Editing a minibinder against a nuclear transport factor 2 family protein

The starting design is a helical minibinder of 63 residues that has no reliably predicted position on its target, a nuclear transport factor 2 family protein from Rhodobacterales. All structures and outcomes here are computed, and none is measured in a laboratory.

Target sequence: MRDRVEEFLVRLSERFTEGDVDGIMDCLAMPTAVYFGADMIMLSTREEVAQLTAAYMGELEANGMTKGPLSLRELTVSEGGKITAVATARMADAEGTAVVLSRTKYFLREEDGCLKVELTEHSQVALEEDLIHAPLANLAI

Starting design: SVLEEIYEEAEDLRDLHPAFFERYSELKELAKNSGDKEELEKEIEEVKREFRKGFLRRWEERR

The predicted pose of the binder on its target:
Amino acid sequence: MRDRVEEFLVRLSERFTEGDVDGIMDCLAMPTAVYFGADMIMLSTREEVAQLTAAYMGELEANGMTKGPLSLRELTVSEGGKITAVATARMADAEGTAVVLSRTKYFLREEDGCLKVELTEHSQVALEEDLIHAPLANLAI
Amino acid sequence: SVLEEIYEEAEDLRDLHPAFFERYSELKELAKNSGDKEELEKEIEEVKREFRKGFLRRWEERR
């Protein structure tokens, strides 16, 4: 299960970077929500997923950041195909210095042999005192 | 409340987001046509925040 979940999350992350909106939607239990603390972005249409993807990549580019590899930190598998996964990624500046740590908790379900993201909780921690960004927190949806 | 209706109508976790989206869309339409627009908008923002708490509670209950 761990290898399967890690592969799924890596693929989902790559689809965001590639702008593969249809591929992203195939990974989501639509409609779905992404939370940043108490704030929420609802994803219910292809257009909303496209806007989120574009804004995410635009924010990284605007700040000169690149997303590092996804690292699966925690995995809990329960009966009935309910899965909780925590993954991190380091965002690095043009010099390769990690400046933000992204931490994402995924609530996954297994449905007919397929994994789907049912809910996403996203958080970020600035690794430099003067640089605090939440790429997804600036989305107006 | 809107959230109580959502959680009563959704028999398992797979139905929570569809039920929430339906009610959320109804509240947005009411806000467009109401003289109480400001009050409804405040309720809508609170519903978004409170939905997460209810989802997590039901997740722990595995329904």

Each round edits the parent sequence, meaning the best design so far. Residues belong to the binder unless identified as the target's.

1. In which direction do Arg14Tyr, Lys48Pro and Leu56Asn push predicted binding? Result: Downward. Position 14 lies in helix 2 and the others in helix 3. Proline may disturb its helix, but neither design is placed reliably, and the three effects cannot be separated.

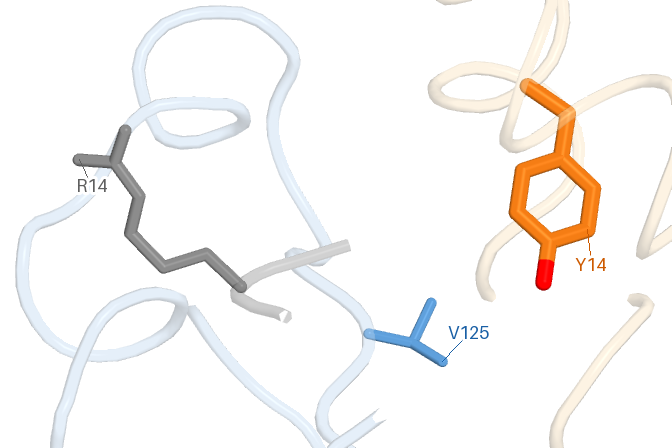
Arg14Tyr near target Val125, with the old binder overlaid on the new pose, the old side chain gray, the new one orange and the target residue blue. The close-ups each come from a single predicted structure, whose polar contacts are dashed; the discussion ignores those that don't recur across predictions.

2. Is Phe55Val harmful or helpful to the modelled complex? Result: Harmful. Helix 3 trades a large aromatic ring for a small branched side chain less suited to helices. Either change could matter, though there are no dependable contacts to check.

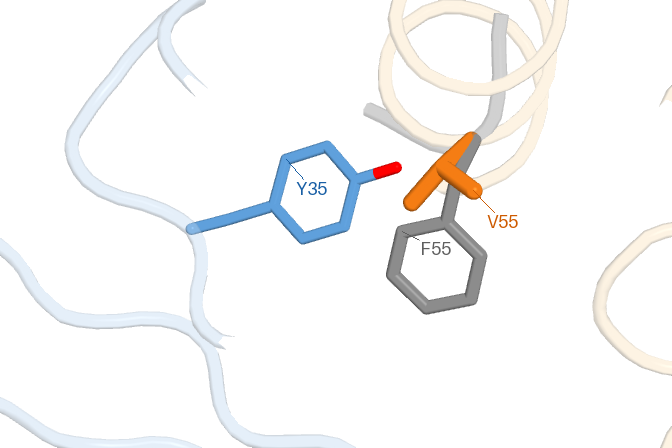
Phe55Val near target Tyr35, with the old binder overlaid on the new pose.

3. Would the binder be expected to bind better or worse after Arg14Glu and Leu56Phe? Result: Worse, apparently. A charge reverses on helix 2 and a hydrophobic side chain grows on helix 3. The binder's placement remains uncertain, and so does the cause.

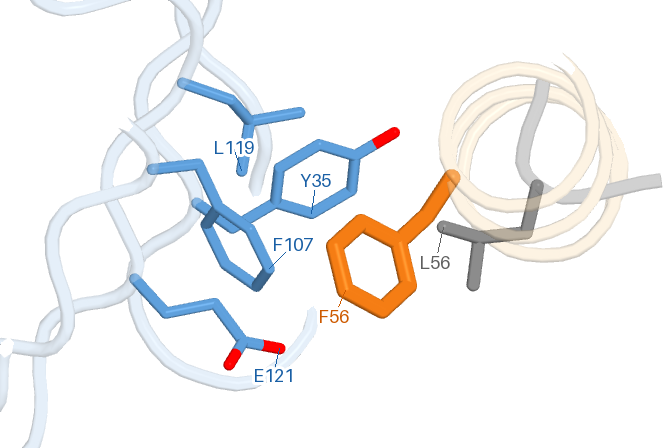
Leu56Phe near target Tyr35, Phe107, Leu119 and Glu121, with the old binder overlaid on the new pose.

4. Does Leu13Ala compromise predicted binding? Result: No, it is about the same. Shortening this helix 2 side chain leaves the binder without a settled position, and the starting design remains the parent sequence.

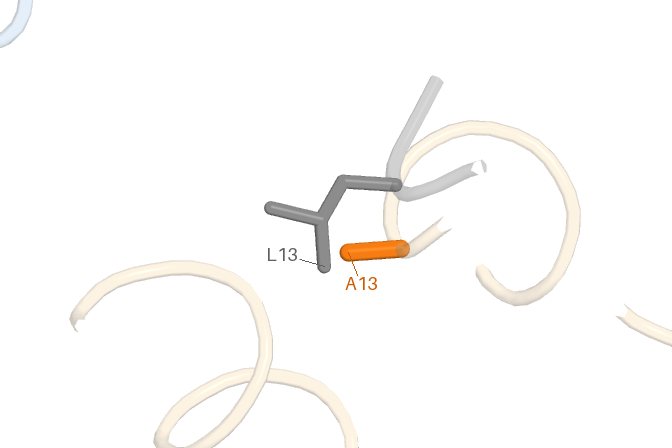
Leu13Ala, with the old binder overlaid on the new pose.

5. In which direction do Pro18Arg and Ala19Gly push predicted binding? Result: Sharply upward. The binder now takes a defined position, although neither new residue holds a consistent target contact. Removing proline may let helix 2 form a better binding surface, but neither edit is tested alone. Both enter the parent sequence.

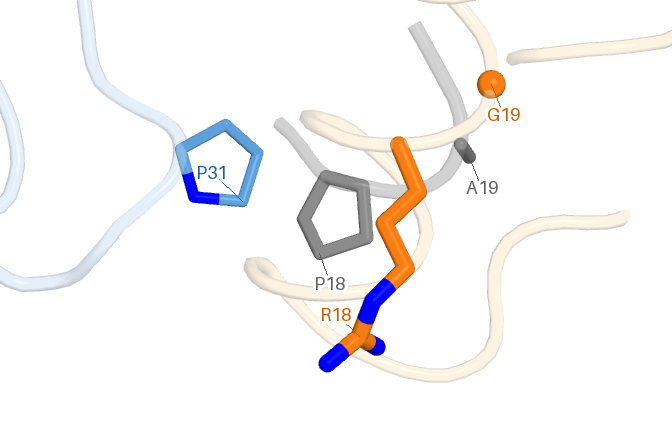
Pro18Arg and Ala19Gly near target Pro31.

6. Are Arg14Asp, Leu56Met and Glu61Gln harmful or helpful to the modelled complex? Result: Harmful. Arg14 hydrogen-bonds to the target backbone at Ala29, Met30 and Pro31 and forms a salt bridge with target Glu118. The shorter Asp14 pairs with target Arg109 instead and puts negative charge near target Glu118, plausibly a poor exchange. In helix 3, Met56 still rests on target Phe107, while Gln61 loses a backbone hydrogen bond to target Lys82, so the blame may be shared.

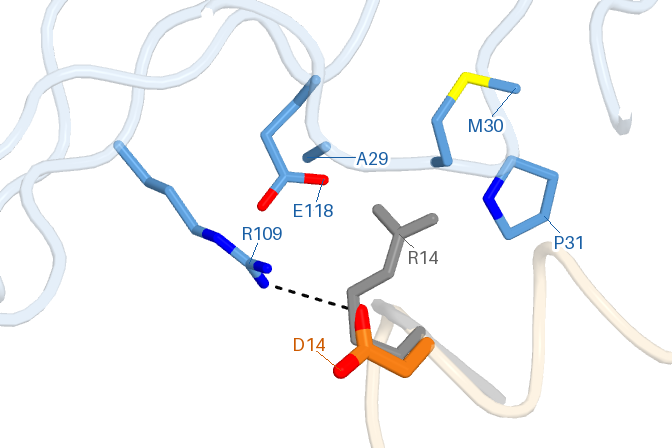
Arg14Asp with target Ala29, Met30, Pro31, Arg109 and Glu118.

7. Would predicted binding be better or worse after Arg62Glu? Result: Neither, it should be similar. This loop position goes from having no regular partner to grazing target Lys82, while Glu61 loses its backbone hydrogen bond to that lysine. The edit is not kept.

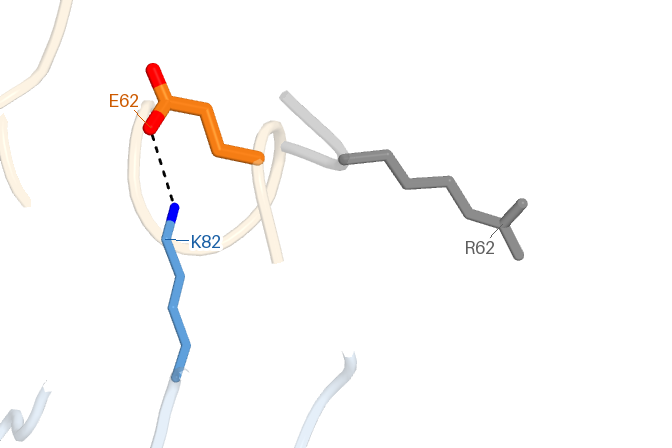
Arg62Glu beside target Lys82.

8. Does Phe21His compromise predicted binding? Result: It doesn't; it strengthens it. On helix 2, Phe21 lies against target Pro31, Thr32, Ala33 and Met42. Histidine keeps the methionine contact and hydrogen-bonds to target Ser44, suggesting that a polar ring suits this spot. His17 also gains a hydrogen bond to the backbone of target Pro31, and Lys48 a salt bridge with target Asp39. The edit is carried forward.

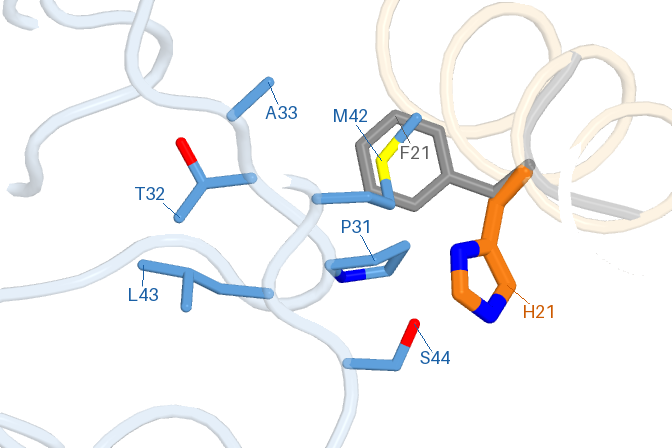
Phe21His with target Pro31, Thr32, Ala33, Met42 and Ser44.

9. In which direction do Arg14His and Phe51Ala push predicted binding? Result: Steeply downward. Histidine loses arginine's backbone-directed hydrogen bonds and salt bridge, only brushing target Met30 and Pro31. On helix 3, alanine removes the ring that sits against target Tyr35 and Leu119. Both polar and hydrophobic contacts are lost, and either loss could dominate.

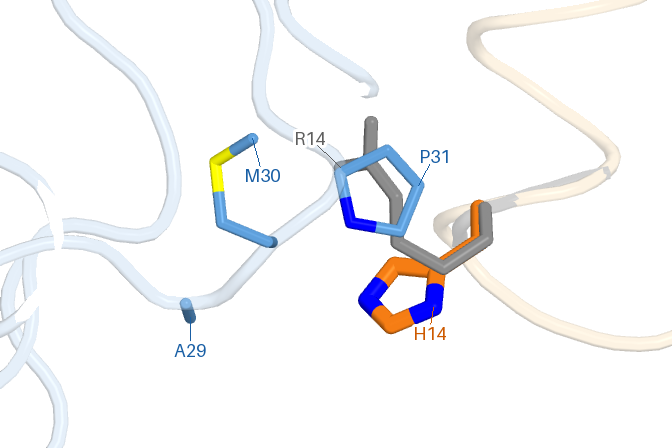
Arg14His near target Ala29, Met30 and Pro31, with the old binder overlaid on the new pose.

10. Is Glu22Arg harmful or helpful to the modelled complex? Result: Neither; roughly neutral. This helix 2 position has no lasting target contact with either charge, which probably explains its tolerance. The parent sequence stands.

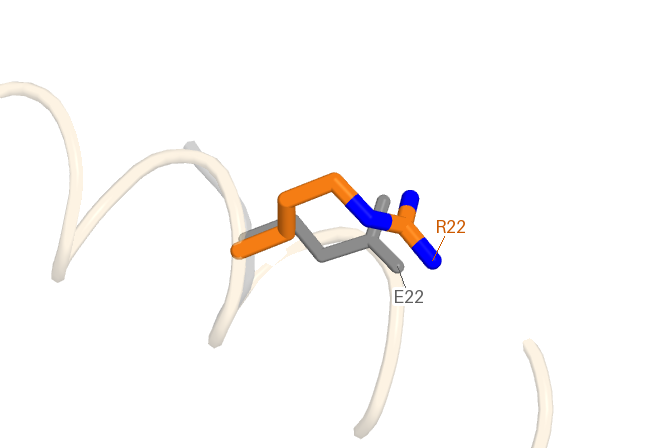
Glu22Arg on the binder.

11. Would the binder be expected to bind better or worse after Leu13Pro, His17Thr and Arg62Glu? Result: Better. Pro13, like leucine, only skims target Arg109 and Glu118. On helix 2, Thr17 stays against target Pro31 but gives up histidine's hydrogen bonds. Glu62 makes a salt bridge with target Arg109 and a backbone hydrogen bond to target Lys82, while Arg58 and Glu61 lose theirs to that lysine. The new charge pair may help, but Arg62Glu alone is neutral on the parent sequence of round 7, so no single edit earns the credit. All three are kept.

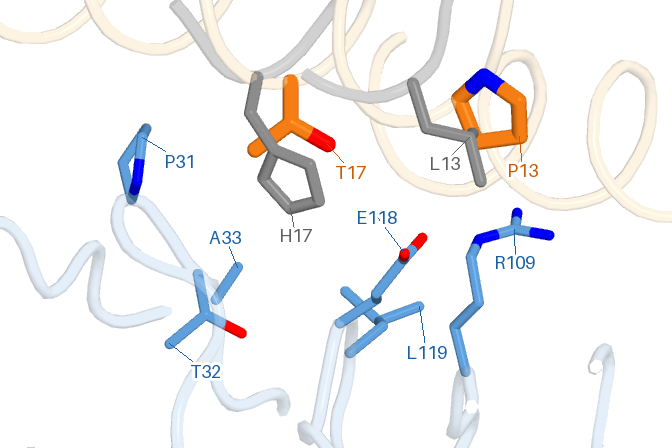
His17Thr and Leu13Pro with target Pro31, Thr32, Arg109 and Glu118.

12. Do Phe51Leu, Leu56Phe and Glu62Asp compromise predicted binding? Result: No, it stays about level. Leu51 makes only light contact with target Ala33, Tyr35 and Met42, whereas Phe56 spreads from target Phe107 onto target Leu119 and Glu121, perhaps compensating. Asp62 preserves glutamate's contacts. Arg14 loses its hydrogen bonds to the target backbone, with no net penalty here. The edits are not kept.

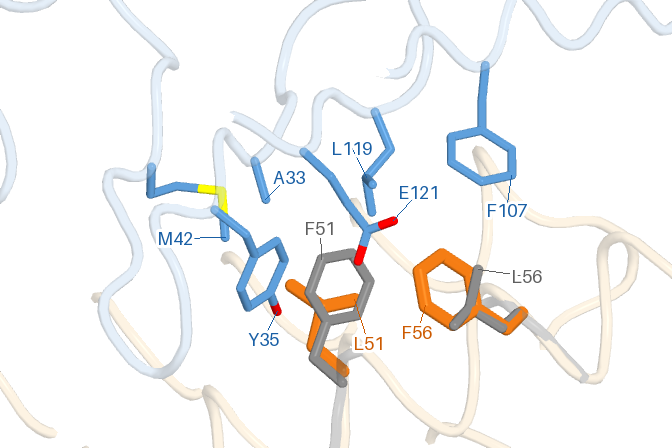
Phe51Leu and Leu56Phe with target Ala33, Tyr35, Met42, Phe107, Leu119 and Glu121.

13. In which direction does Ala10Ser push predicted binding? Result: Far downward. Neither residue at this loop position steadily engages the target, so direct contacts do not explain the drop. Elsewhere, Lys48 loses its salt bridge with target Asp39 and Phe51 leaves target Ala33 and Met42, hinting at a shift in how the binder sits.

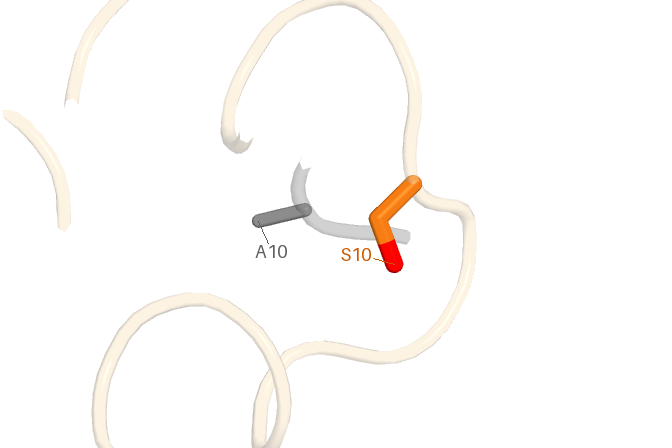
Ala10Ser on the binder.

14. Are Phe51Tyr and Arg63Asp harmful or helpful to the modelled complex? Result: Very harmful. The contacts give no clear reason, since Tyr51 retains phenylalanine's partners and terminal Asp63 trades a faint contact with target Glu79 for a salt bridge with target Lys82. The added hydroxyl may be costly in a hydrophobic patch, or the loss of Glu62's backbone hydrogen bond to target Lys82 may matter.

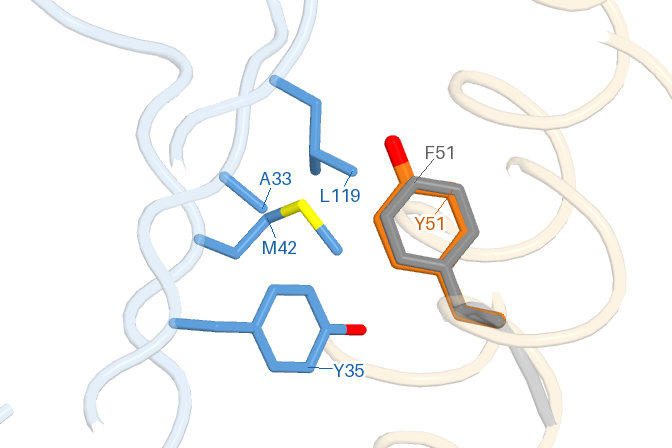
Phe51Tyr with target Ala33, Tyr35, Met42 and Leu119.

15. Would predicted binding be better or worse after Phe51Ile, Leu56Phe and Glu62Asp? Result: Much worse. The binder can no longer be placed reliably. This design differs from that of round 12 only in having isoleucine instead of leucine at 51, which suggests that branching next to the backbone fits poorly there.

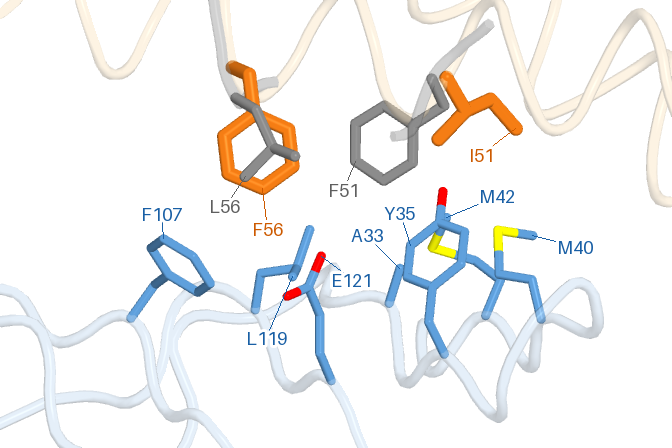
Phe51Ile and Leu56Phe with target Ala33, Tyr35, Met42, Phe107 and Leu119.

16. Does Leu56Ile compromise predicted binding? Result: Yes, severely. Both side chains lie against target Phe107, so the local contact does not explain it. Arg14 loses its hydrogen bonds to the target backbone and pairs with target Glu111, while Asp12 pairs with target Arg109. Isoleucine's shape may shift the whole interface, since losing those hydrogen bonds is tolerated in round 12.

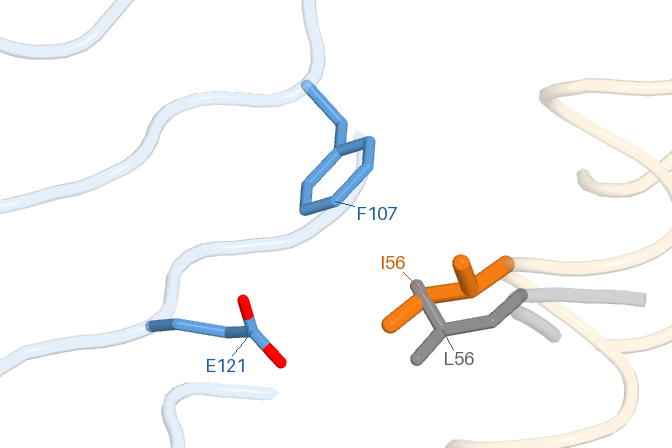
Leu56Ile with target Phe107 and Glu121.

17. In which direction do Arg23Tyr and Lys48Gln push predicted binding? Result: Nowhere; it stays roughly put. Position 23 on helix 2 has no consistent partner either way. Gln48 keeps lysine's contacts with target Tyr35 and Met40 and adds a hydrogen bond to that methionine's backbone, possibly offsetting the lost salt bridge with target Asp39. The parent sequence is unchanged.

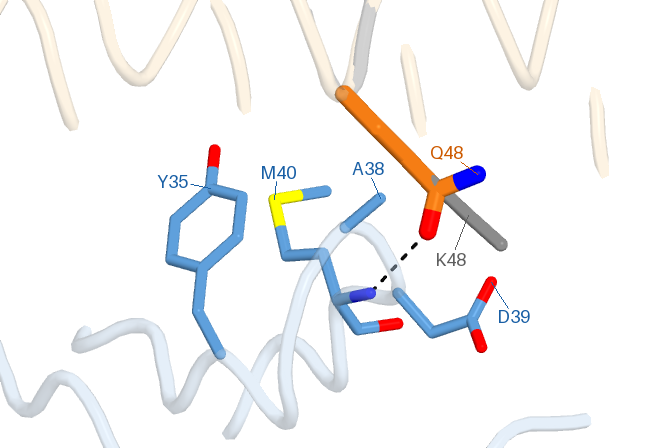
Lys48Gln with target Tyr35, Ala38, Asp39 and Met40.

18. Is Arg52Glu harmful or helpful to the modelled complex? Result: Neither; roughly neutral. On helix 3, a salt bridge with target Glu121 gives way to neighboring like charges, but the packing and backbone hydrogen bond with target Tyr35 survive. Those contacts may matter more than the charge. The edit is not kept.

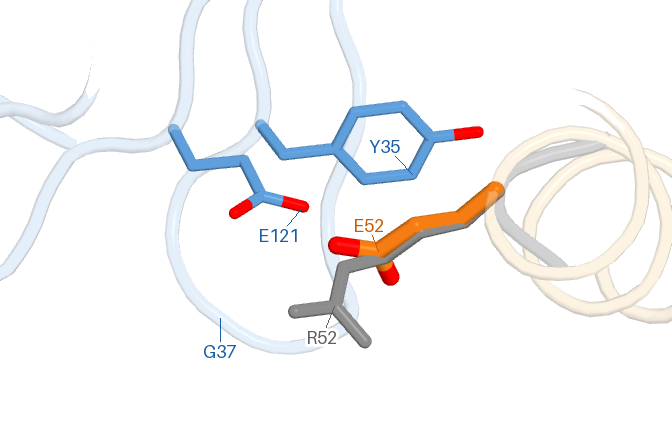
Arg52Glu with target Tyr35, Gly37 and Glu121.

The best design comes from round 11 and is predicted to bind far better than the start. It carries Leu13Pro, His17Thr, Pro18Arg, Ala19Gly, Phe21His and Arg62Glu, and its interface is modelled with confidence.

Final design: SVLEEIYEEAEDPRDLTRGFHERYSELKELAKNSGDKEELEKEIEEVKREFRKGFLRRWEEER

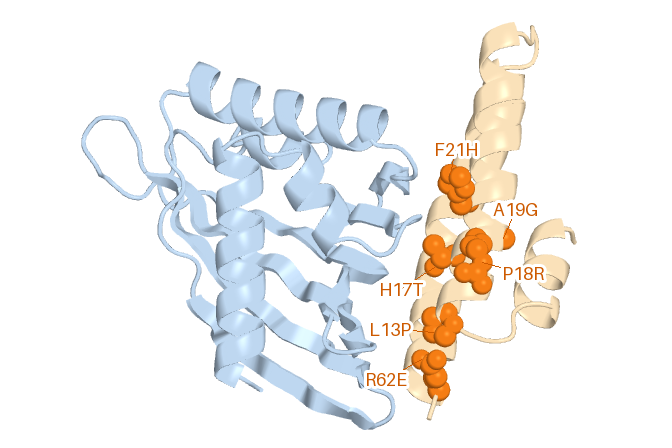
The final complex, with the target pale blue, the binder pale orange and the side chains that differ from the start as orange spheres.

Against this target, the predictions favor a hydrophobic face on helix 3 laid across the target's strands. Phe51 covers target Ala33, Tyr35, Met42 and Leu119, while Phe55, Leu56 and Trp59 gather around target Phe107. Shape appears to count as well as hydrophobicity: leucine at 51 is tolerated in a design with phenylalanine at 56, but isoleucine fares badly at either position.

Around that face, the predictions favor polar partners: Arg14 reaching the target backbone from Ala29 to Pro31, His21 bonding to target Ser44, and possibly an acidic residue at 62 beside target Arg109. Positions 22, 23, 48 and 52 accept the charge changes tried. The predictions argue against serine at 10 and valine at 55 and, less certainly because the edits come in groups, against replacing Arg14, putting alanine or tyrosine at 51, or keeping proline at 18.